Editing an antibody Fv against a Kocuria carbohydrate-binding module

The target is a glycosyl hydrolase family 98 putative carbohydrate-binding module domain-containing protein from Kocuria, possibly just one domain of it.

Target sequence: MEYNLSRKYKMFRASLGVDDSSADTTAQYDVRIYVDGVERYRDEVGFGEVKDIAVPVSGKLRLRIVATLVHSSGDSTLALGNARLEY

Starting Fv, with heavy (H:) and light (L:) chains each numbered sequentially: VH: EVQLVESGGGLVQPGGSLRLSCAASGFDIGNLRMHWVRQAPGKGLEWVASIKASEGSTYYADSVKGRFTISADTSKNTAYLQMNSLRAEDTAVYYCARNGTMRAPGYWGQGTLVTVSS VL: DIQMTQSPSSLSASVGDRVTITCRASQSINNRLAWYQQKPGKAPKLLIYSASHLESGVPSRFSGSRSGTDFTLTISSLQPEDFATYYCQQVYSHLRTFGQGTKVEIK

In silico complex, binder last:
Amino acid sequence: MEYNLSRKYKMFRASLGVDDSSADTTAQYDVRIYVDGVERYRDEVGFGEVKDIAVPVSGKLRLRIVATLVHSSGDSTLALGNARLEY
Amino acid sequence: EVQLVESGGGLVQPGGSLRLSCAASGFDIGNLRMHWVRQAPGKGLEWVASIKASEGSTYYADSVKGRFTISADTSKNTAYLQMNSLRAEDTAVYYCARNGTMRAPGYWGQGTLVTVSS
Amino acid sequence: DIQMTQSPSSLSASVGDRVTITCRASQSINNRLAWYQQKPGKAPKLLIYSASHLESGVPSRFSGSRSGTDFTLTISSLQPEDFATYYCQQVYSHLRTFGQGTKVEIK
């Protein structure tokens, strides 16, 4: 997932979580966020967790989010809640 | 790519102080947990401390609480370990590490030697 | 405080041998266990995360498994570059702890 920033914003904010409708309560995601190719966020998100994130983007052109499902025994979805770019 | 470079090690007398630095490149440290891990000569690995600067979150091993302080300067992309009241048992190679996949420390520096000796 | 009891402390093996190293956690840590390889004078290298998942670039002869609080690192066919010391680490608690290490030596 990529966003064009066009140097307009200062912060990317979101809440990361495994979607509550997911059948798989063992799901674990490795989440990486890159800003102009530089890793600025790395953590895990598991079922029942919510991670509020704030990633600086001032003066930057592109944000990329990579989520990898590491452990699963069924279907799952990672959600970005209230994802926004702030001035 | 990702690099961690420790510095500030050396010879110090018991009761003395040192400040270790971990300069990071290839990533920004603010939203990633940084660790200090030490290894006494001929011994195993011992976790010392961690920091996640964006959350103001620090943790310490009992063996160093009250004597060591971990900190980070995100503008310099550098983590620090201030070591006070040093003891002979603090003699070790000190590694800086960064969380990788699923919070496992996956990126390590080459270490800096601290020797505490009379 | 979570103790990690690693065994054996050392072993001798030949190239081609199957090698098994175990760690036991003093309490439940779910799958929150990592395995590291360390060669003399070098930093540890992450091999396995989440008990059983290979870190990128790690040869497939390495594998990890879990049964309750017992964790196993297996090298299916030992290679010359695998002579090293191996450590487990629990990553369940922020107060991380390592096992005491297992030195794998050439027979």

Nothing here is measured in a laboratory: all structures are computed, and each effect is judged from the predicted interface.

Problem: The starting Fv is the current lead. What does L:N31H, in CDR-L1, do to it?

Solution: Predicted affinity is essentially unchanged. L:Asn31 only grazes target Gln28, whereas the histidine rests against target His71. The new contact brings no evident benefit, and the edit is dropped.

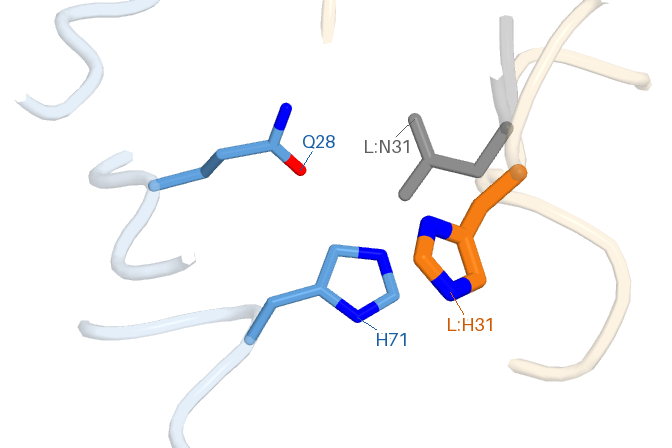
L:N31H near target Gln28 and His71, with the old side chain gray, the new one orange and target residues blue. Only one of the repeated predictions is pictured each time, with dashes for its possible hydrogen bonds; only those that persist from model to model count as bonds in the text.

Problem: How does the design fare with H:G100S in CDR-H3?

Solution: It ranks lower and is set aside. H:Gly100 lies just within reach of target Asp30 and Arg42, and with serine the model finds no reliable binding arrangement. The site may lack room for a side chain, or the loop may need glycine's backbone freedom.

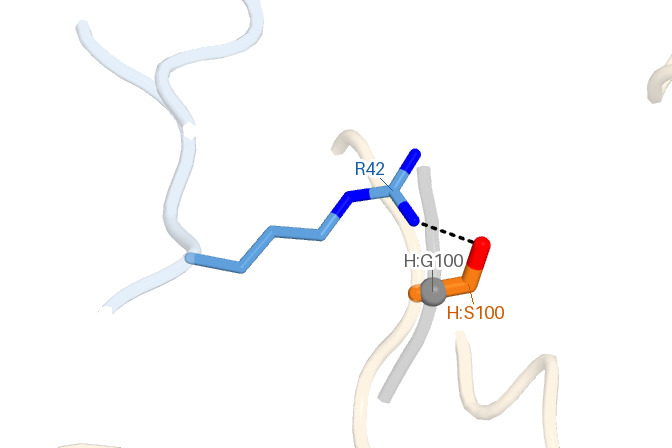
H:G100S beside target Arg42.

Problem: What happens when H:N31Q in CDR-H1 is combined with H:G100Y?

Solution: The modelled interface deteriorates sharply, so neither edit stays. H:Asn31 lies against target Tyr41 and hydrogen-bonds to the backbone of Ala54. Longer glutamine could misplace that amide, and tyrosine could crowd the glycine site, but the complex is too uncertain to show either.

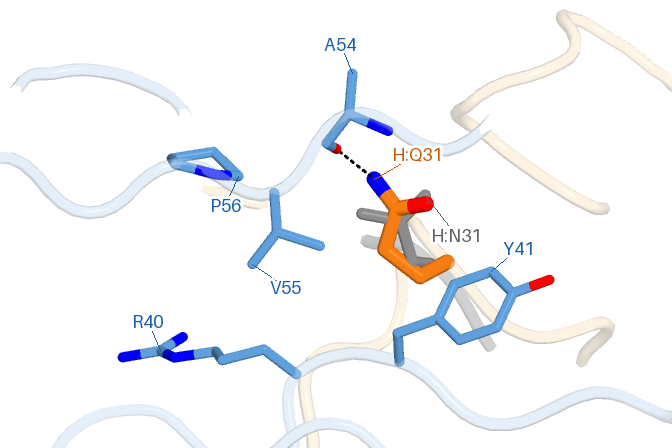
H:N31Q with target Arg40, Tyr41, Ala54, Val55 and Pro56.

Problem: What is the effect of H:G100Q alone?

Solution: Predicted affinity falls steeply, and the lead stands. The glycine's light contact with target Asp30 and Arg42 gives way to a complex that cannot be placed with confidence. Glutamine costs more than serine, as expected if space is tight.

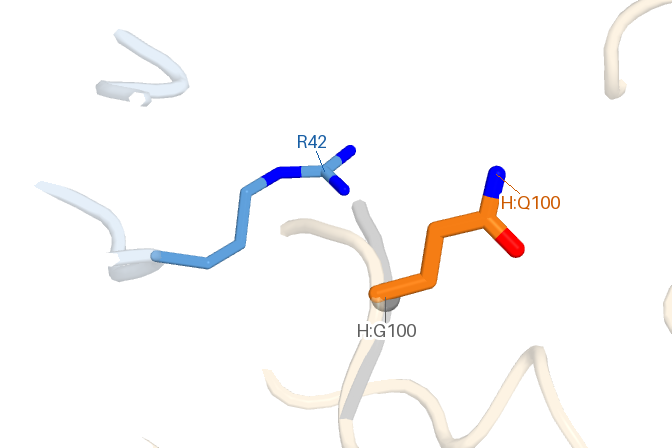
H:G100Q near target Arg42, overlaid on the earlier design's pose.

Problem: How does H:N31Y together with L:H53G, in CDR-L2, compare with the current lead?

Solution: The design ranks about level and is not adopted. The tyrosine trades asparagine's contacts with target Tyr41 and Ala54 for packing against Arg40 and Pro56. Removing the L:His53 ring gives up contact with target Val70. Elsewhere, H:Tyr107 gains a hydrogen bond to target Arg42, while H:Thr101 and H:Met102 leave target Asp30. Gains and losses may cancel.

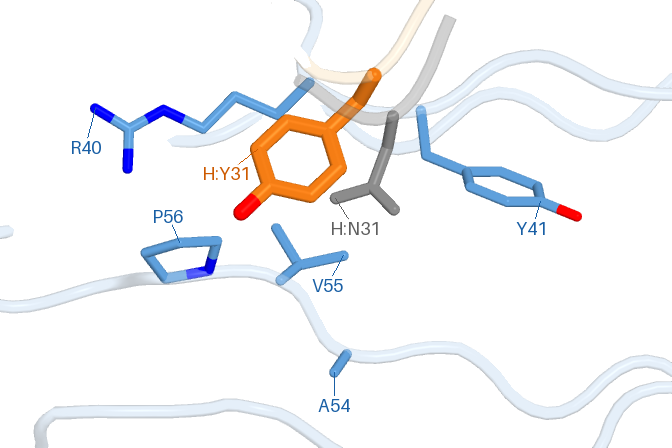
H:N31Y among target Arg40, Tyr41, Ala54, Val55 and Pro56.

Problem: What follows from H:F27D in CDR-H1?

Solution: The design ranks much lower and is discarded. H:Phe27 sits against target Glu39, and no dependable complex emerges with aspartate. A carboxylate would probably repel that glutamate, and losing the ring may also unsettle the loop.

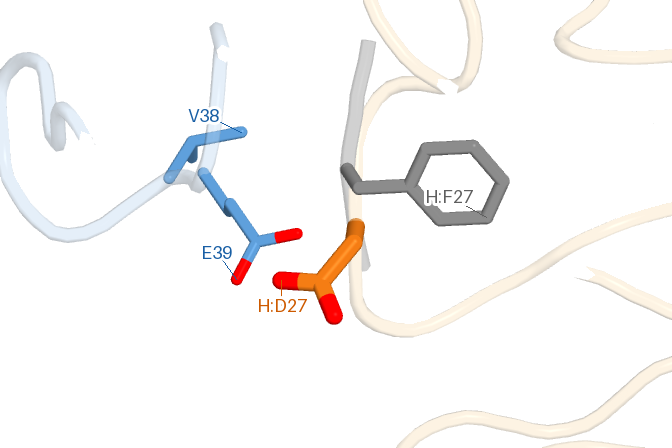
H:F27D next to target Val38 and Glu39.

Problem: What do H:D28L and H:G30W, both in CDR-H1, do together?

Solution: The modelled interface improves, making this the current lead. Leucine gives up aspartate's salt bridge to target Arg40, but still leans on that residue and keeps the backbone hydrogen bond with Glu39. Where H:Gly30 had no lasting contact, tryptophan meets target Pro56, a good partner for an aromatic ring. Hydrogen bonds also appear from H:Asn31 to the backbone of target Arg40 and from H:Tyr107 to target Arg42. The added nonpolar contact plausibly helps, though neither edit is tested alone.

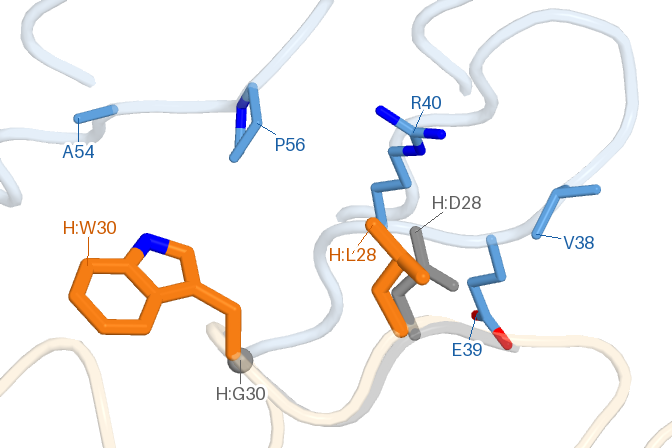
H:D28L and H:G30W with target Val38, Glu39, Arg40, Ala54 and Pro56.

Problem: How does the current lead respond to H:L28M with H:N31V?

Solution: Predicted affinity drops heavily, and both edits are rejected. The complex becomes too uncertain to read. Valine cannot make the side-chain hydrogen bonds of H:Asn31 to the backbone of target Arg40 and Ala54, while methionine is more flexible than the leucine beside target Arg40. Either could contribute.

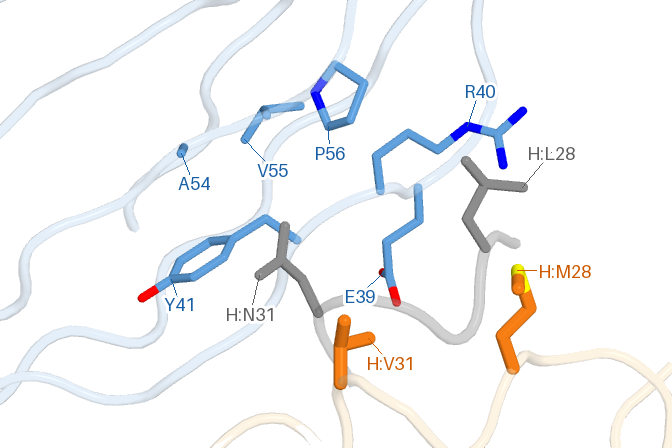
H:N31V and H:L28M with target Glu39, Arg40, Tyr41, Ala54, Val55 and Pro56.

Problem: What comes of pairing H:L32I in CDR-H1 with L:R32K in CDR-L1?

Solution: The design ranks higher and becomes the current lead. In the preceding lead H:Leu32 touches target Arg42; isoleucine, which branches nearer the backbone, also reaches Glu39 and Tyr41. Lysine preserves arginine's salt bridge to target Glu44 and adds a hydrogen bond to Gln28. H:Met102 gains a backbone hydrogen bond to target Asp30. Meanwhile, the hydrogen bonds just gained by H:Asn31 and H:Tyr107 disappear, as does the H:Arg103 salt bridge to target Glu44. A closer overall fit may explain the gain, which cannot be assigned to either edit.

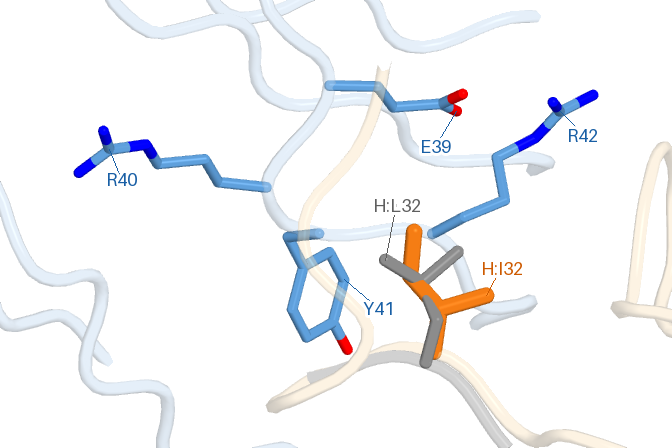
H:L32I against target Glu39, Arg40, Tyr41 and Arg42.

Problem: What does H:W30Y do on its own?

Solution: Predicted affinity rises, and the current lead now carries H:Tyr30. Both rings rest on target Pro56, so the contacts do not explain the difference. The smaller ring with its polar tip may simply suit this spot better.

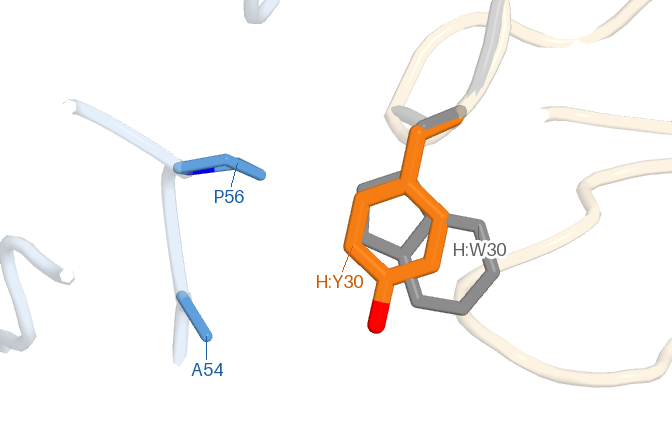
H:W30Y near target Ala54 and Pro56.

Problem: Where does a design with H:N31G and H:G56S, the latter in CDR-H2, rank?

Solution: It ranks lower and is not kept. Glycine loses the asparagine's packing on target Tyr41 and its hydrogen bond to Ala54, merely brushing Arg40, Tyr41 and Arg42. H:Ile32 picks up contact with target Glu39 and Arg40. Heavy position 56 stays clear of the target either way, so the missing asparagine is the likelier cause, although an indirect effect of serine is possible.

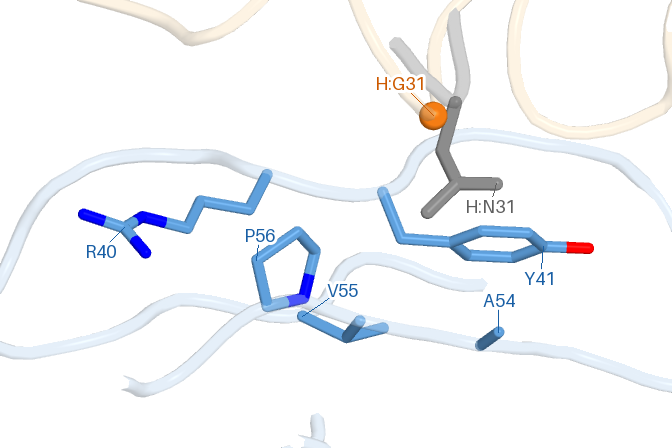
H:N31G with target Arg40, Tyr41, Ala54, Val55 and Pro56.

Problem: What happens when H:L28D restores the original aspartate alongside L:N31H?

Solution: The modelled interface is about as good as before, and the lead is unchanged. Aspartate regains the salt bridge to target Arg40 and retains the backbone bond with Glu39. Histidine keeps the hydrogen bond that L:Asn31 now makes to target Gln28 and adds contact with His71. H:Ile32 also touches target Glu39, and H:Arg103 pairs with target Glu44. These extra contacts bring no net gain, and leucine appears not to be essential at heavy position 28.

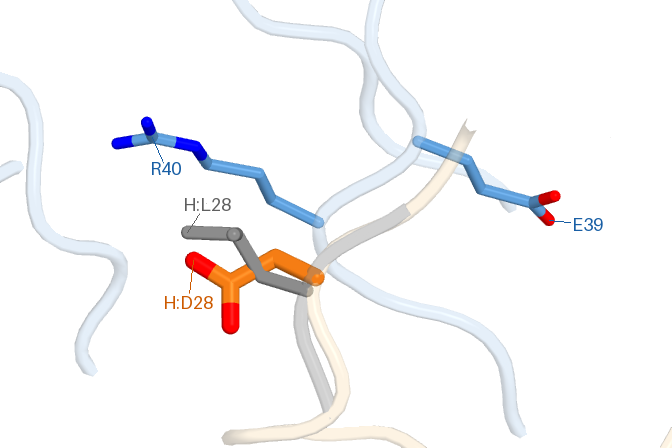
H:L28D beside target Glu39 and Arg40.

Problem: How do L:N31K and L:K32T affect the design?

Solution: Predicted affinity falls, so the pair is left behind. L:Lys31 contacts target His71 instead of hydrogen-bonding to Gln28. Short, uncharged threonine loses the L:Lys32 salt bridge to target Glu44. H:Arg103 shifts its salt bridge from target Asp43 to Glu44 and moves away from Lys51, while H:Ile32 touches target Glu39. The loss of the light chain's polar links is a reasonable explanation.

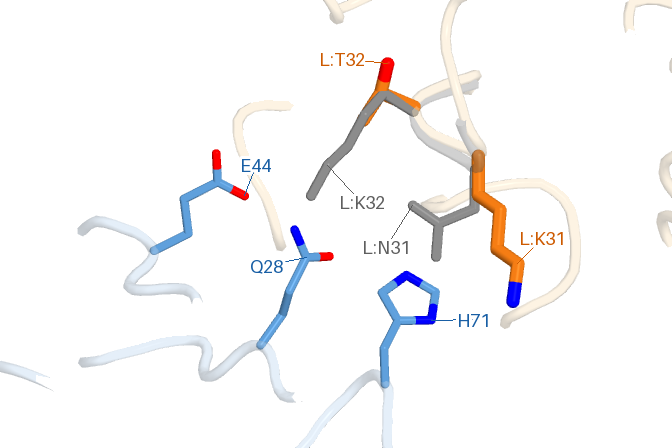
L:N31K and L:K32T with target Gln28, Glu44 and His71.

Problem: What is the result of H:G26Y in CDR-H1 plus H:G100A?

Solution: The modelled interface deteriorates severely, and the lead stays. H:Gly26 skims target Val38 and Glu39, as H:Gly100 does Asp30 and Arg42. With both replaced, no credible docking is found. The result fits the earlier losses at heavy position 100, but the bulky tyrosine may share responsibility.

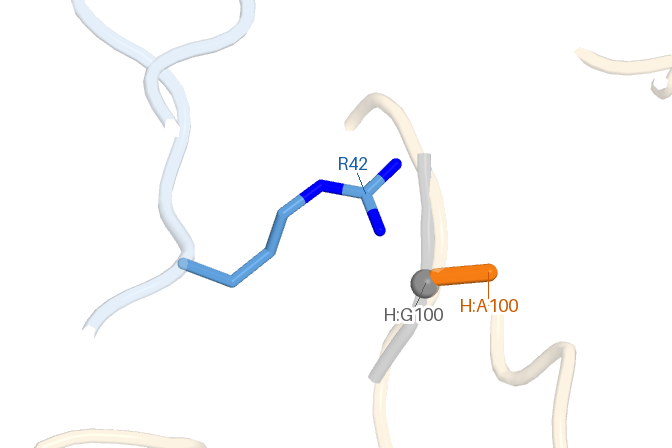
H:G100A next to target Arg42.

Problem: How does H:L28P fare with H:R98K in CDR-H3?

Solution: This design ranks far lower and is dropped. Proline still touches target Arg40 but, lacking an amide hydrogen, loses the backbone bond with Glu39. Lysine, like arginine, forms a salt bridge to target Glu39 and sits near the positive Arg42. H:Phe27 loses contact with target Glu39, H:Thr101 leaves target Asp30, and H:Ile32 exchanges target Arg42 for Glu39. Both loops seem disturbed, though this pair alone cannot show which edit is responsible.

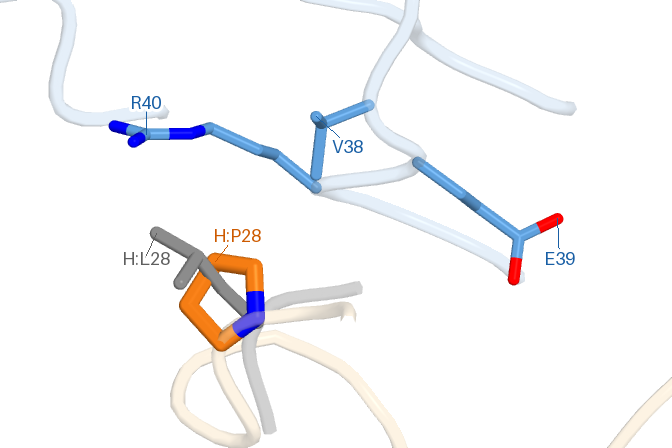
H:L28P with target Val38, Glu39 and Arg40.

Problem: And if H:L28P is paired with H:R103S in CDR-H3?

Solution: Predicted affinity holds roughly steady, and the edits are not carried forward. Proline again loses the backbone bond to target Glu39, and H:Phe27 its contact there. Serine hydrogen-bonds to target Glu44, which arginine also contacts. It gives up salt bridges to target Asp43 and Glu49 but removes a positive charge near Lys51. Proline is thus tolerable in this pairing, which casts suspicion on H:R98K in the previous design, unless serine is compensating here.

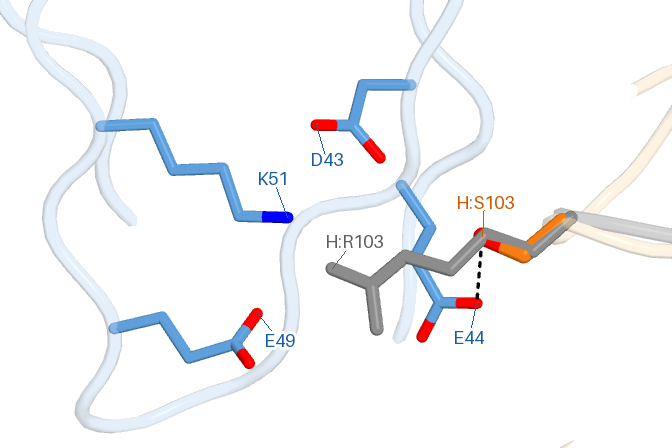
H:R103S among target Asp43, Glu44, Glu49 and Lys51.

The best design overall carries H:D28L, H:G30Y, H:L32I and L:R32K. It ranks far above the start, and its predicted interface is moderately confident.

Final sequence: VH: EVQLVESGGGLVQPGGSLRLSCAASGFLIYNIRMHWVRQAPGKGLEWVASIKASEGSTYYADSVKGRFTISADTSKNTAYLQMNSLRAEDTAVYYCARNGTMRAPGYWGQGTLVTVSS VL: DIQMTQSPSSLSASVGDRVTITCRASQSINNKLAWYQQKPGKAPKLLIYSASHLESGVPSRFSGSRSGTDFTLTISSLQPEDFATYYCQQVYSHLRTFGQGTKVEIK

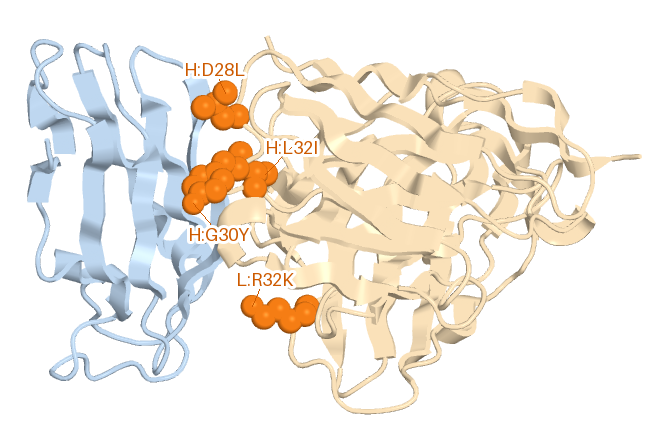
The whole final complex, with the target pale blue, the binder pale orange and side chains that differ from the start as orange spheres.

The predictions favor a CDR-H1 that lies along the target strand from Glu39 to Arg42. This means H:Phe27 against Glu39, an aromatic at heavy position 30 on Pro56 (tyrosine over tryptophan), and nonpolar H:Ile32 against Tyr41 and Arg42. H:Asn31, bonded to the Ala54 backbone, is the safest choice at its position, although tyrosine is tolerated in one pairing. Heavy position 28 is more permissive and does not appear to need a salt bridge to Arg40.

The target's acidic residues are met by positive side chains: H:Arg98 at Glu39, L:Lys32 at Glu44, and H:Lys52 and the seemingly replaceable H:Arg103 at Asp43. L:Asn31 offers a hydrogen bond to target Gln28. H:Thr101 and H:Met102 cover the area around target Asp30, and L:Tyr49 lies on target Val70, though none of these last three is tested by an edit.

The predictions most clearly disfavor replacing H:Gly100 or putting aspartate at heavy position 27. With less certainty, since the edits come in pairs, they also argue against glycine, valine or glutamine at heavy position 31, lysine at heavy position 98, and removing the charge at light position 32.